# Editing a nanobody against a bacterial HIT domain protein

The target is a bacterial HIT domain-containing protein.

Target sequence: MNQDCIFCKIIAKQIPGKFIQETDDLIVIADIAPKAPIHYLIIPKKHIKNIQSTTDADQAMLGNILLMAKKLSQDLSGSQEFKLVSNNGASVGQSVFHLHVHFLAGKNLHFQV

Starting nanobody, numbered sequentially along the chain: EVQLVESGGGLVQPGRSLTLSCAASGFTSRFYAMGWYRQAPGKQRELVAAIDGGDTDYADSVKGRFTISRDNAKNSIYLQMNSLRPEDTALYYCARLRSPIGPDLEPVWGQGTQVTVSS

This is the structural model for those sequences.
């Protein structure tokens, strides 16, 4: 656990978060400045800086992130379509150095790949 | 009030060093990702270095030459710039990066400090 990491503190219940889901290896919280009508963060409990820092031992946890996105989509009212975005580096928009994946859903998702 | 105040810029010769400082007030910088950005005339602002907890991230163009650090007791971050080149000439900004889960939803920027590397 990283004492200065805000996600680690939320995982340890040292500061509040708006939990949507929690499993043995993940949490899902709401982003309080949503970029879409639904904006969740899927966050591994293990402190890993970014995808570049993962190893093959992380395979199950990484797969569980995608399966969590499936579960979240099933709870959507209306369209069950979504985008996943992972920013892996500060230069591409990562602002917390603890791996997390944005789950974005609802109408008018405007950015392109 | 939340403020970031940069200092330490100046005119230096190529190959020399500078240390930039950023004093934060109105918040505890330890709990945020903090960064140095730079903007040369006619160019977009670009990341130079960022720090969050014990983790750092650097632009490829500065790796091995620049070091970001944080002094939590002084509520300050620093940029040690070694082996300076003319292309490092820019206005350097300190920033508090957006928090995705707190009330601090937008990045906060300092006023900038000018670094000019010239013979």

All structures and binding outcomes here are computed predictions, not laboratory measurements.

## Trial 1

What do D to E at position 55 and I to V at position 101 do? Binder D55 hydrogen-bonds to target H47 and touches K49 and F97; binder I101 meets target I6 and I10.

Prediction: Binding strengthens, making this the working design. E55 keeps the same partners, while V101 adds target F7. The smaller valine may fit this hydrophobic helix better, though either edit could be responsible.

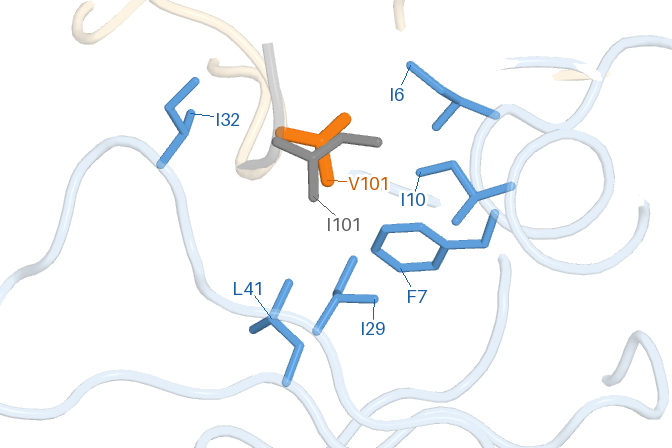
I to V at position 101 near target I6, F7 and I10, with the old side chain gray, the new orange and target residues blue. Dashes in these pictures mark polar contacts in a single prediction; the text follows the consensus of the predictions, so the two can differ.

## Trial 2

What about R to P at position 98? The binder's arginine forms a salt bridge with target D31, hydrogen-bonds to target A33 and S95, and sits near positively charged K35.

Prediction: Binding is about the same, and the working design stays. Proline keeps only the backbone bond to S95. Relief from charge repulsion may offset the lost bonds.

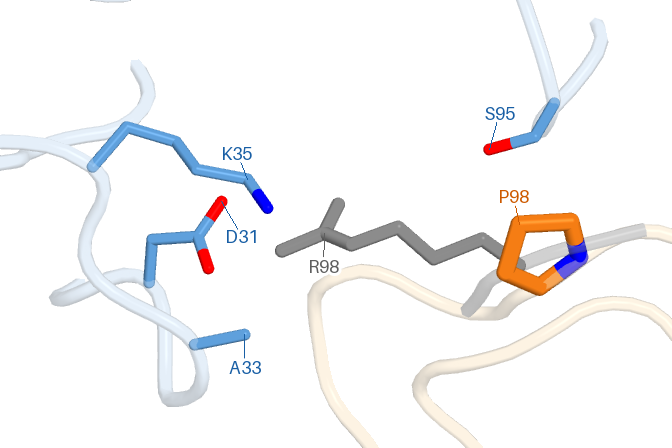
R to P at position 98, beside target D31, A33, K35 and S95.

## Trial 3

What follows from F to P at position 31, D to E at 52, T to Q at 56 and L to V at 105? Respectively, the old residues graze target K9, hydrogen-bond to F97, hydrogen-bond to K49 and touch A33.

Prediction: Binding changes little, so none is kept. Both hydrogen bonds survive. New contacts with target I32, S95 and V96 may balance losses at D4 and F7.

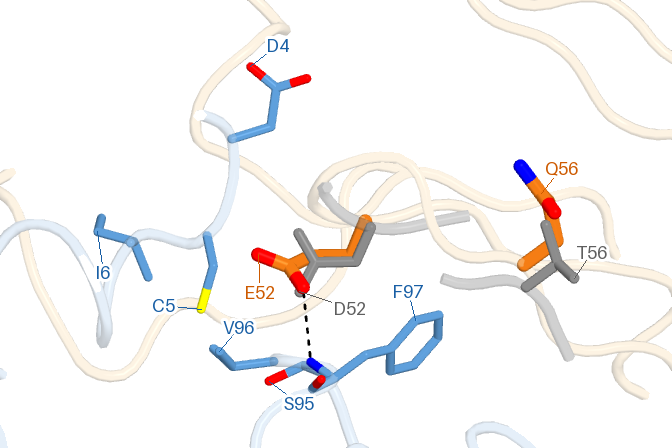
D to E at position 52 and T to Q at 56, with target S95, V96 and F97.

## Trial 4

How do E to Y at position 55 and D to Q at 57 fare? Both old residues lie against target F97, with binder E55 hydrogen-bonding to H47 and D57 to the backbone of A90.

Prediction: The pair weakens binding sharply and is dropped. The nanobody cannot be placed reliably. Disturbing the short aspartate's hydrogen bond is one possible cause.

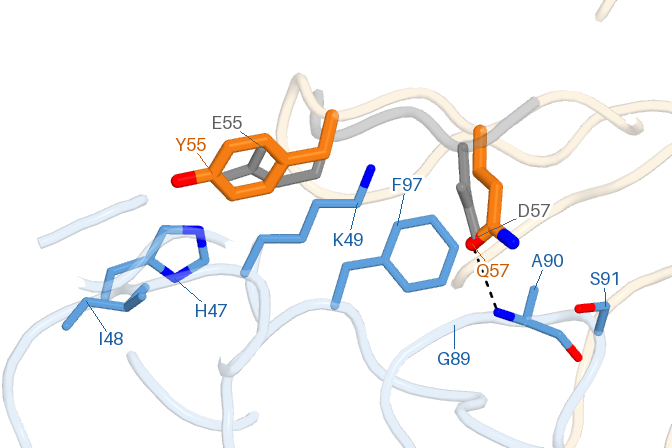
E to Y at position 55 and D to Q at 57, near target H47, A90 and F97.

## Trial 5

What happens with A to V at position 33 and E to Q at 55? Binder A33 skims target S95, while E55 contacts target H47, K49 and F97.

Prediction: Binding weakens, and the working design stands. Valine might crowd the space beside S95, but the modelled pose is too uncertain to tell.

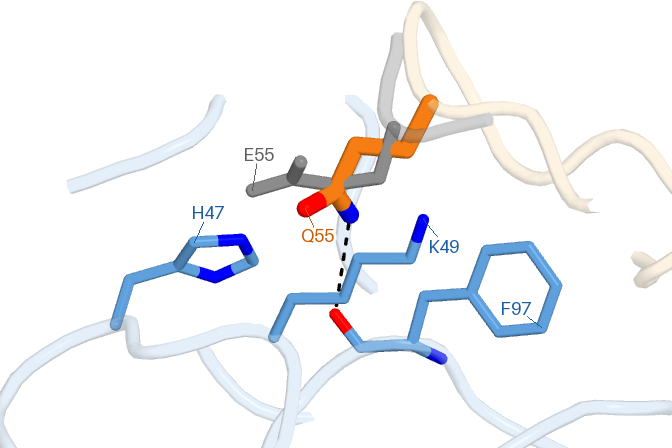
E to Q at position 55, beside target H47, K49 and F97.

## Trial 6

What comes of A to E at position 33, A to M at 50, V to L at 101 and G to D at 102? Binder A50 rests on target F97, and V101 on I6, F7 and I10. Binder A33 and G102 brush target S95 and I32, respectively.

Prediction: Much weaker binding rules the set out. No dependable pose emerges. Every replacement is larger, so crowding is plausible.

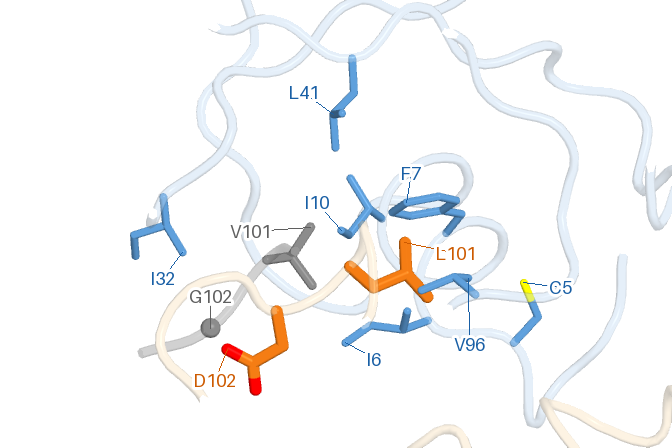
V to L at position 101 and G to D at 102, overlaid on the earlier pose near target I6, F7, I10 and I32.

## Trial 7

How about I to Q at position 51, D to L at 52, R to K at 98 and P to Y at 100? Binder I51 grazes target F97, D52 bonds to its backbone, and R98 pairs with target D31. Binder P100 nestles against target F7, L41 and V96.

Prediction: These edits greatly weaken binding and are discarded. The geometry is uncertain, but leucine cannot make aspartate's side-chain hydrogen bond, and tyrosine may overfill proline's hydrophobic niche.

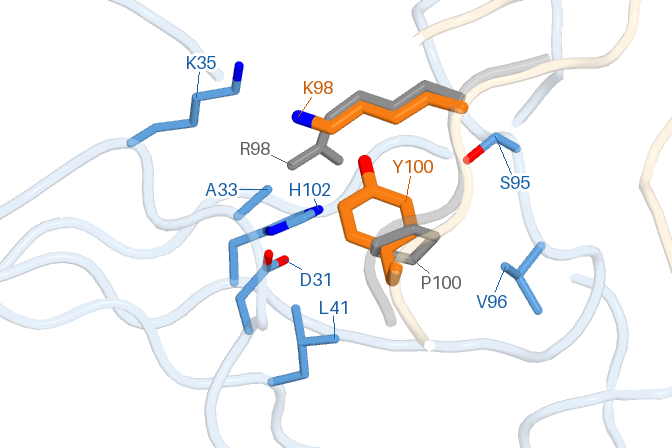
P to Y at position 100 and R to K at 98, near target D31, L41 and V96.

## Trial 8

What does T to R at position 56 do alone? Binder T56 hydrogen-bonds to target K49 through its own backbone.

Prediction: Binding holds roughly steady, and threonine stays. Arginine makes the same bond, which probably depends little on the side chain.

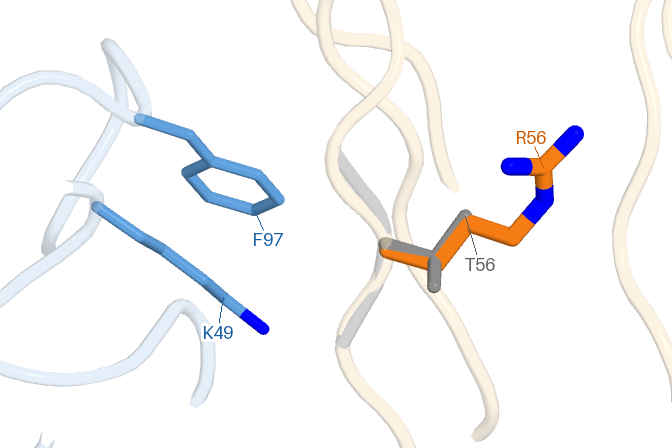
T to R at position 56, beside target K49 and F97.

## Trial 9

What results from F to D at position 31, A to M at 50, I to W at 51 and R to N at 98? Binder F31 skims target K9, A50 and I51 border target F97, and R98 bonds to target D31, A33 and S95.

Prediction: Binding is far weaker, and nothing carries forward. Added bulk around F97 could be responsible, though there is no trustworthy pose to check.

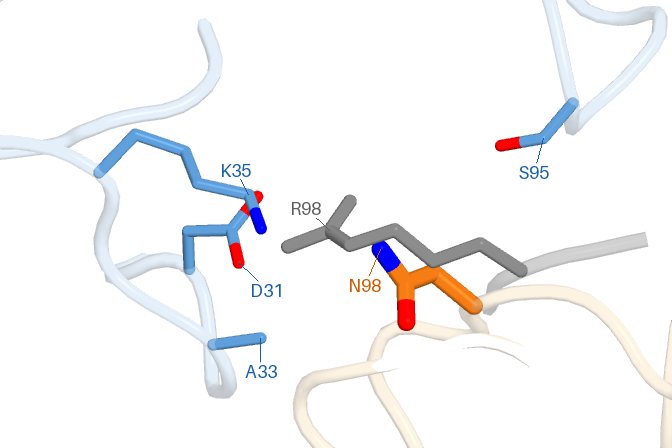
R to N at position 98, near target D31, A33, K35 and S95.

## Trial 10

What is the effect of E to W at position 55? The binder's glutamate hydrogen-bonds to target H47 and touches K49 and F97.

Prediction: Binding is essentially unchanged, so E55 remains. Tryptophan preserves those interactions and also leans on H47, while binder F31 and G53 gain contacts. A negative charge appears unnecessary here.

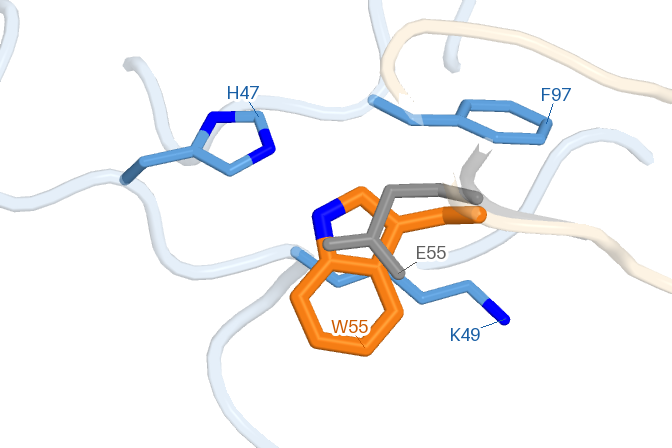
E to W at position 55, with target H47, K49 and F97.

## Trial 11

Where do L to M at position 97 and G to L at 102 lead? Binder L97 sits against target S95, and G102 just reaches target I32.

Prediction: Together they strengthen binding and enter the working design. M97 still meets S95, while L102 brushes target I6 and I32. Flexible methionine or extra hydrophobic cover may help, but the contacts hardly change.

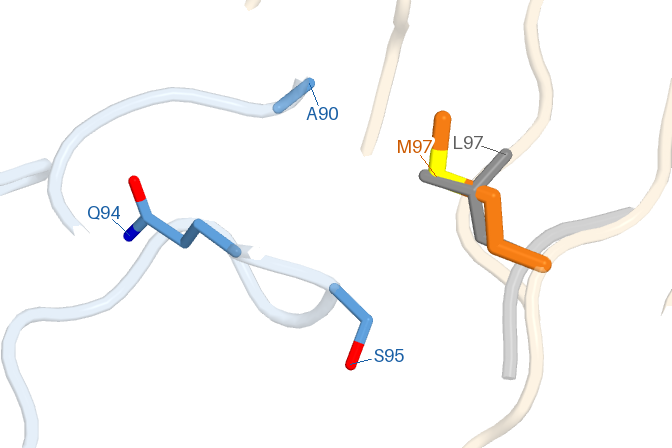
L to M at position 97, near target A90, Q94 and S95.

## Trial 12

What about T to I at position 28? Binder T28 has no consistent contact with the target.

Prediction: Binding strengthens, and the edit is kept. Isoleucine makes no lasting contact either, but binder F31 now settles against target D4, C5 and K9. This suggests an indirect effect on the shape of their shared loop, CDR1.

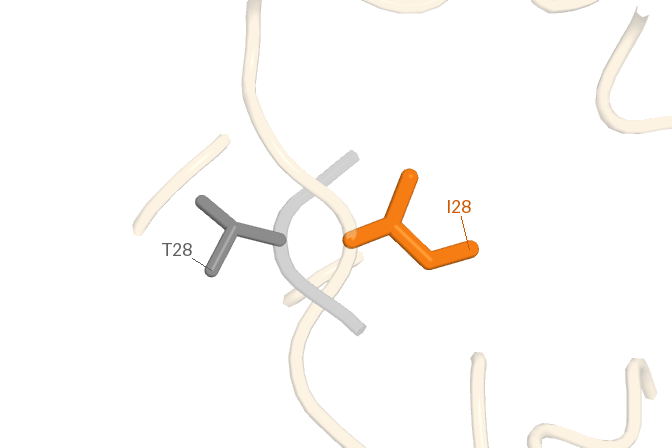
T to I at position 28, with no target residue close enough to draw.

## Trial 13

How do R to N at position 30 and D to L at 57 play out? Binder R30 forms a salt bridge with target D4, near K9. Binder D57 bonds to target A90's backbone and touches F97.

Prediction: Binding weakens substantially, and both are dropped. The pose is unresolved, but asparagine cannot form the salt bridge, nor leucine the side-chain hydrogen bond. Either loss could matter.

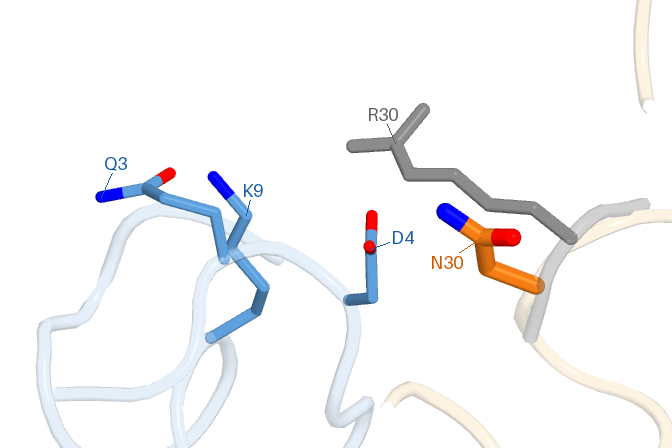
R to N at position 30, overlaid on the earlier pose near target Q3, D4 and K9.

## Trial 14

What happens with R to S at position 30, G to Y at 53, R to Y at 98 and V to L at 101? Binder R30 pairs with target D4, the backbones of G53 and R98 bond to target N2 and S95, and V101 meets the target's hydrophobic helix.

Prediction: The combination weakens binding severely and is set aside. With no reliable placement, a lost salt bridge and crowding are only candidate explanations.

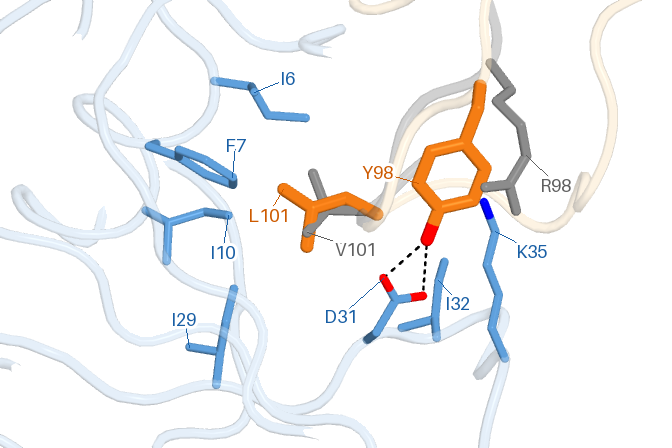
V to L at position 101 and R to Y at 98, near target I6, F7, I10 and K35.

## Trial 15

What follows from Y to Q at position 32, R to P at 98, L to G at 105 and E to H at 106? Binder R98 bonds to target S95 near K35, and L105 touches target A33. Binder Y32 and E106 lack stable target contacts.

Prediction: Stronger binding makes this the working design. P98 keeps the backbone bond and presses against S95, and binder P103 now meets target I32. The other edited residues make no persistent contact. The CDR3 loop may sit better, but proline alone made little difference in trial 2, so no single edit earns the credit.

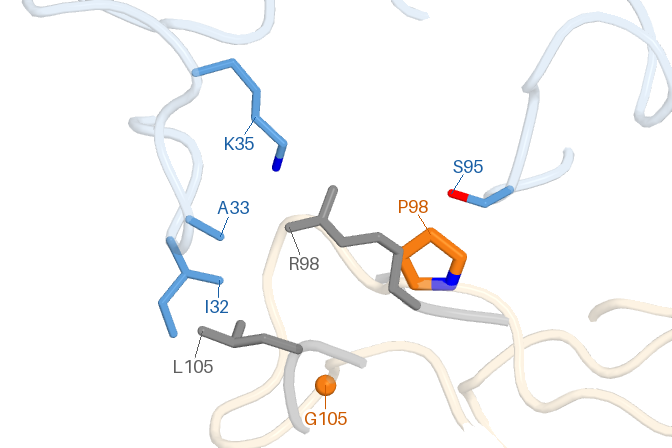
R to P at position 98 and L to G at 105, near target I32, A33, K35 and S95.

## Trial 16

What do L to W at position 102 and P to Y at 103 do? Binder L102 grazes target I6 and I32, and P103 rests on I32.

Prediction: They weaken binding greatly and are not kept. W102 still only grazes its partners, Y103 scarcely reaches I32, and binder P98 loses its packing against target S95. The large rings, or the loss of proline's rigidity, may unsettle the loop.

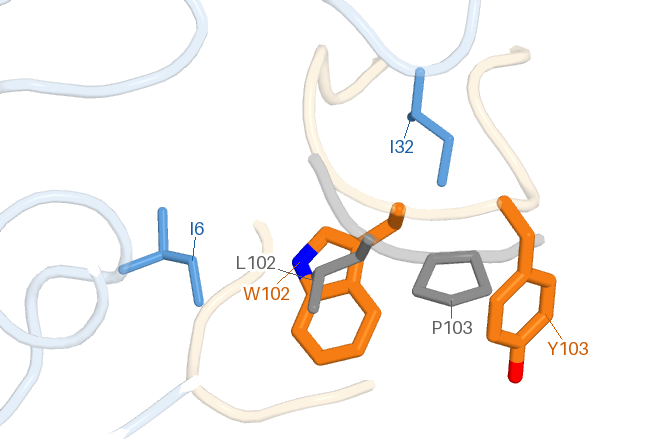
L to W at position 102 and P to Y at 103, beside target I6 and I32.

## What this target wants from a binder

The best design comes from trial 15 and carries the edits of trials 1, 11, 12 and 15. Together they are predicted to strengthen binding greatly over the start, with a confidently modelled interface.

Final sequence: EVQLVESGGGLVQPGRSLTLSCAASGFISRFQAMGWYRQAPGKQRELVAAIDGGETDYADSVKGRFTISRDNAKNSIYLQMNSLRPEDTALYYCARMPSPVLPDGHPVWGQGTQVTVSS

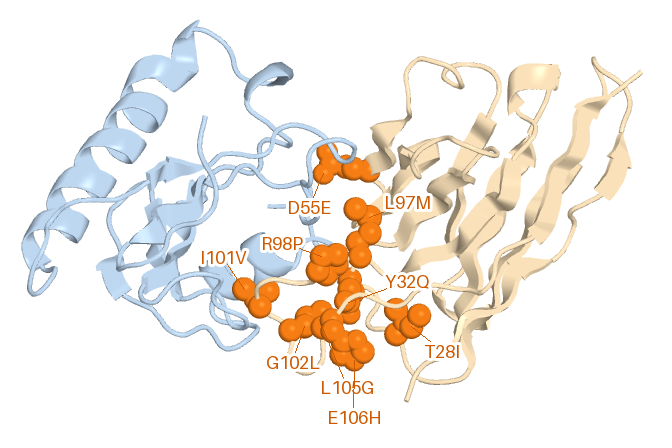
The final complex, with the target pale blue, the binder pale orange and side chains that differ from the start as orange spheres.

The predictions favor compact hydrophobic residues in the binder's CDR3: P100 against target F7, L41 and V96, V101 against I6, F7 and I10, and P103 against I32. Binder M97 and P98 cover target S95.

Around target F97, they favor a small binder A50 and side chains that can hydrogen-bond at 52, 55 and 57, reaching target F97, H47 and A90, respectively. Binder position 56 bonds through its backbone and tolerates change, while framework L47 covers target A90 and S91. In CDR1, the favored arrangement has positive R30 facing target D4, aromatic F31 against target D4, C5, I6, K9 and I15, and I28 apparently helping indirectly.

The predictions argue against enlarging binder positions 33, 50 or 100, putting leucine at 101, placing large aromatics at both 102 and 103, or giving up R30 or D57. Each of these warnings comes from combined edits, so none convicts a single residue.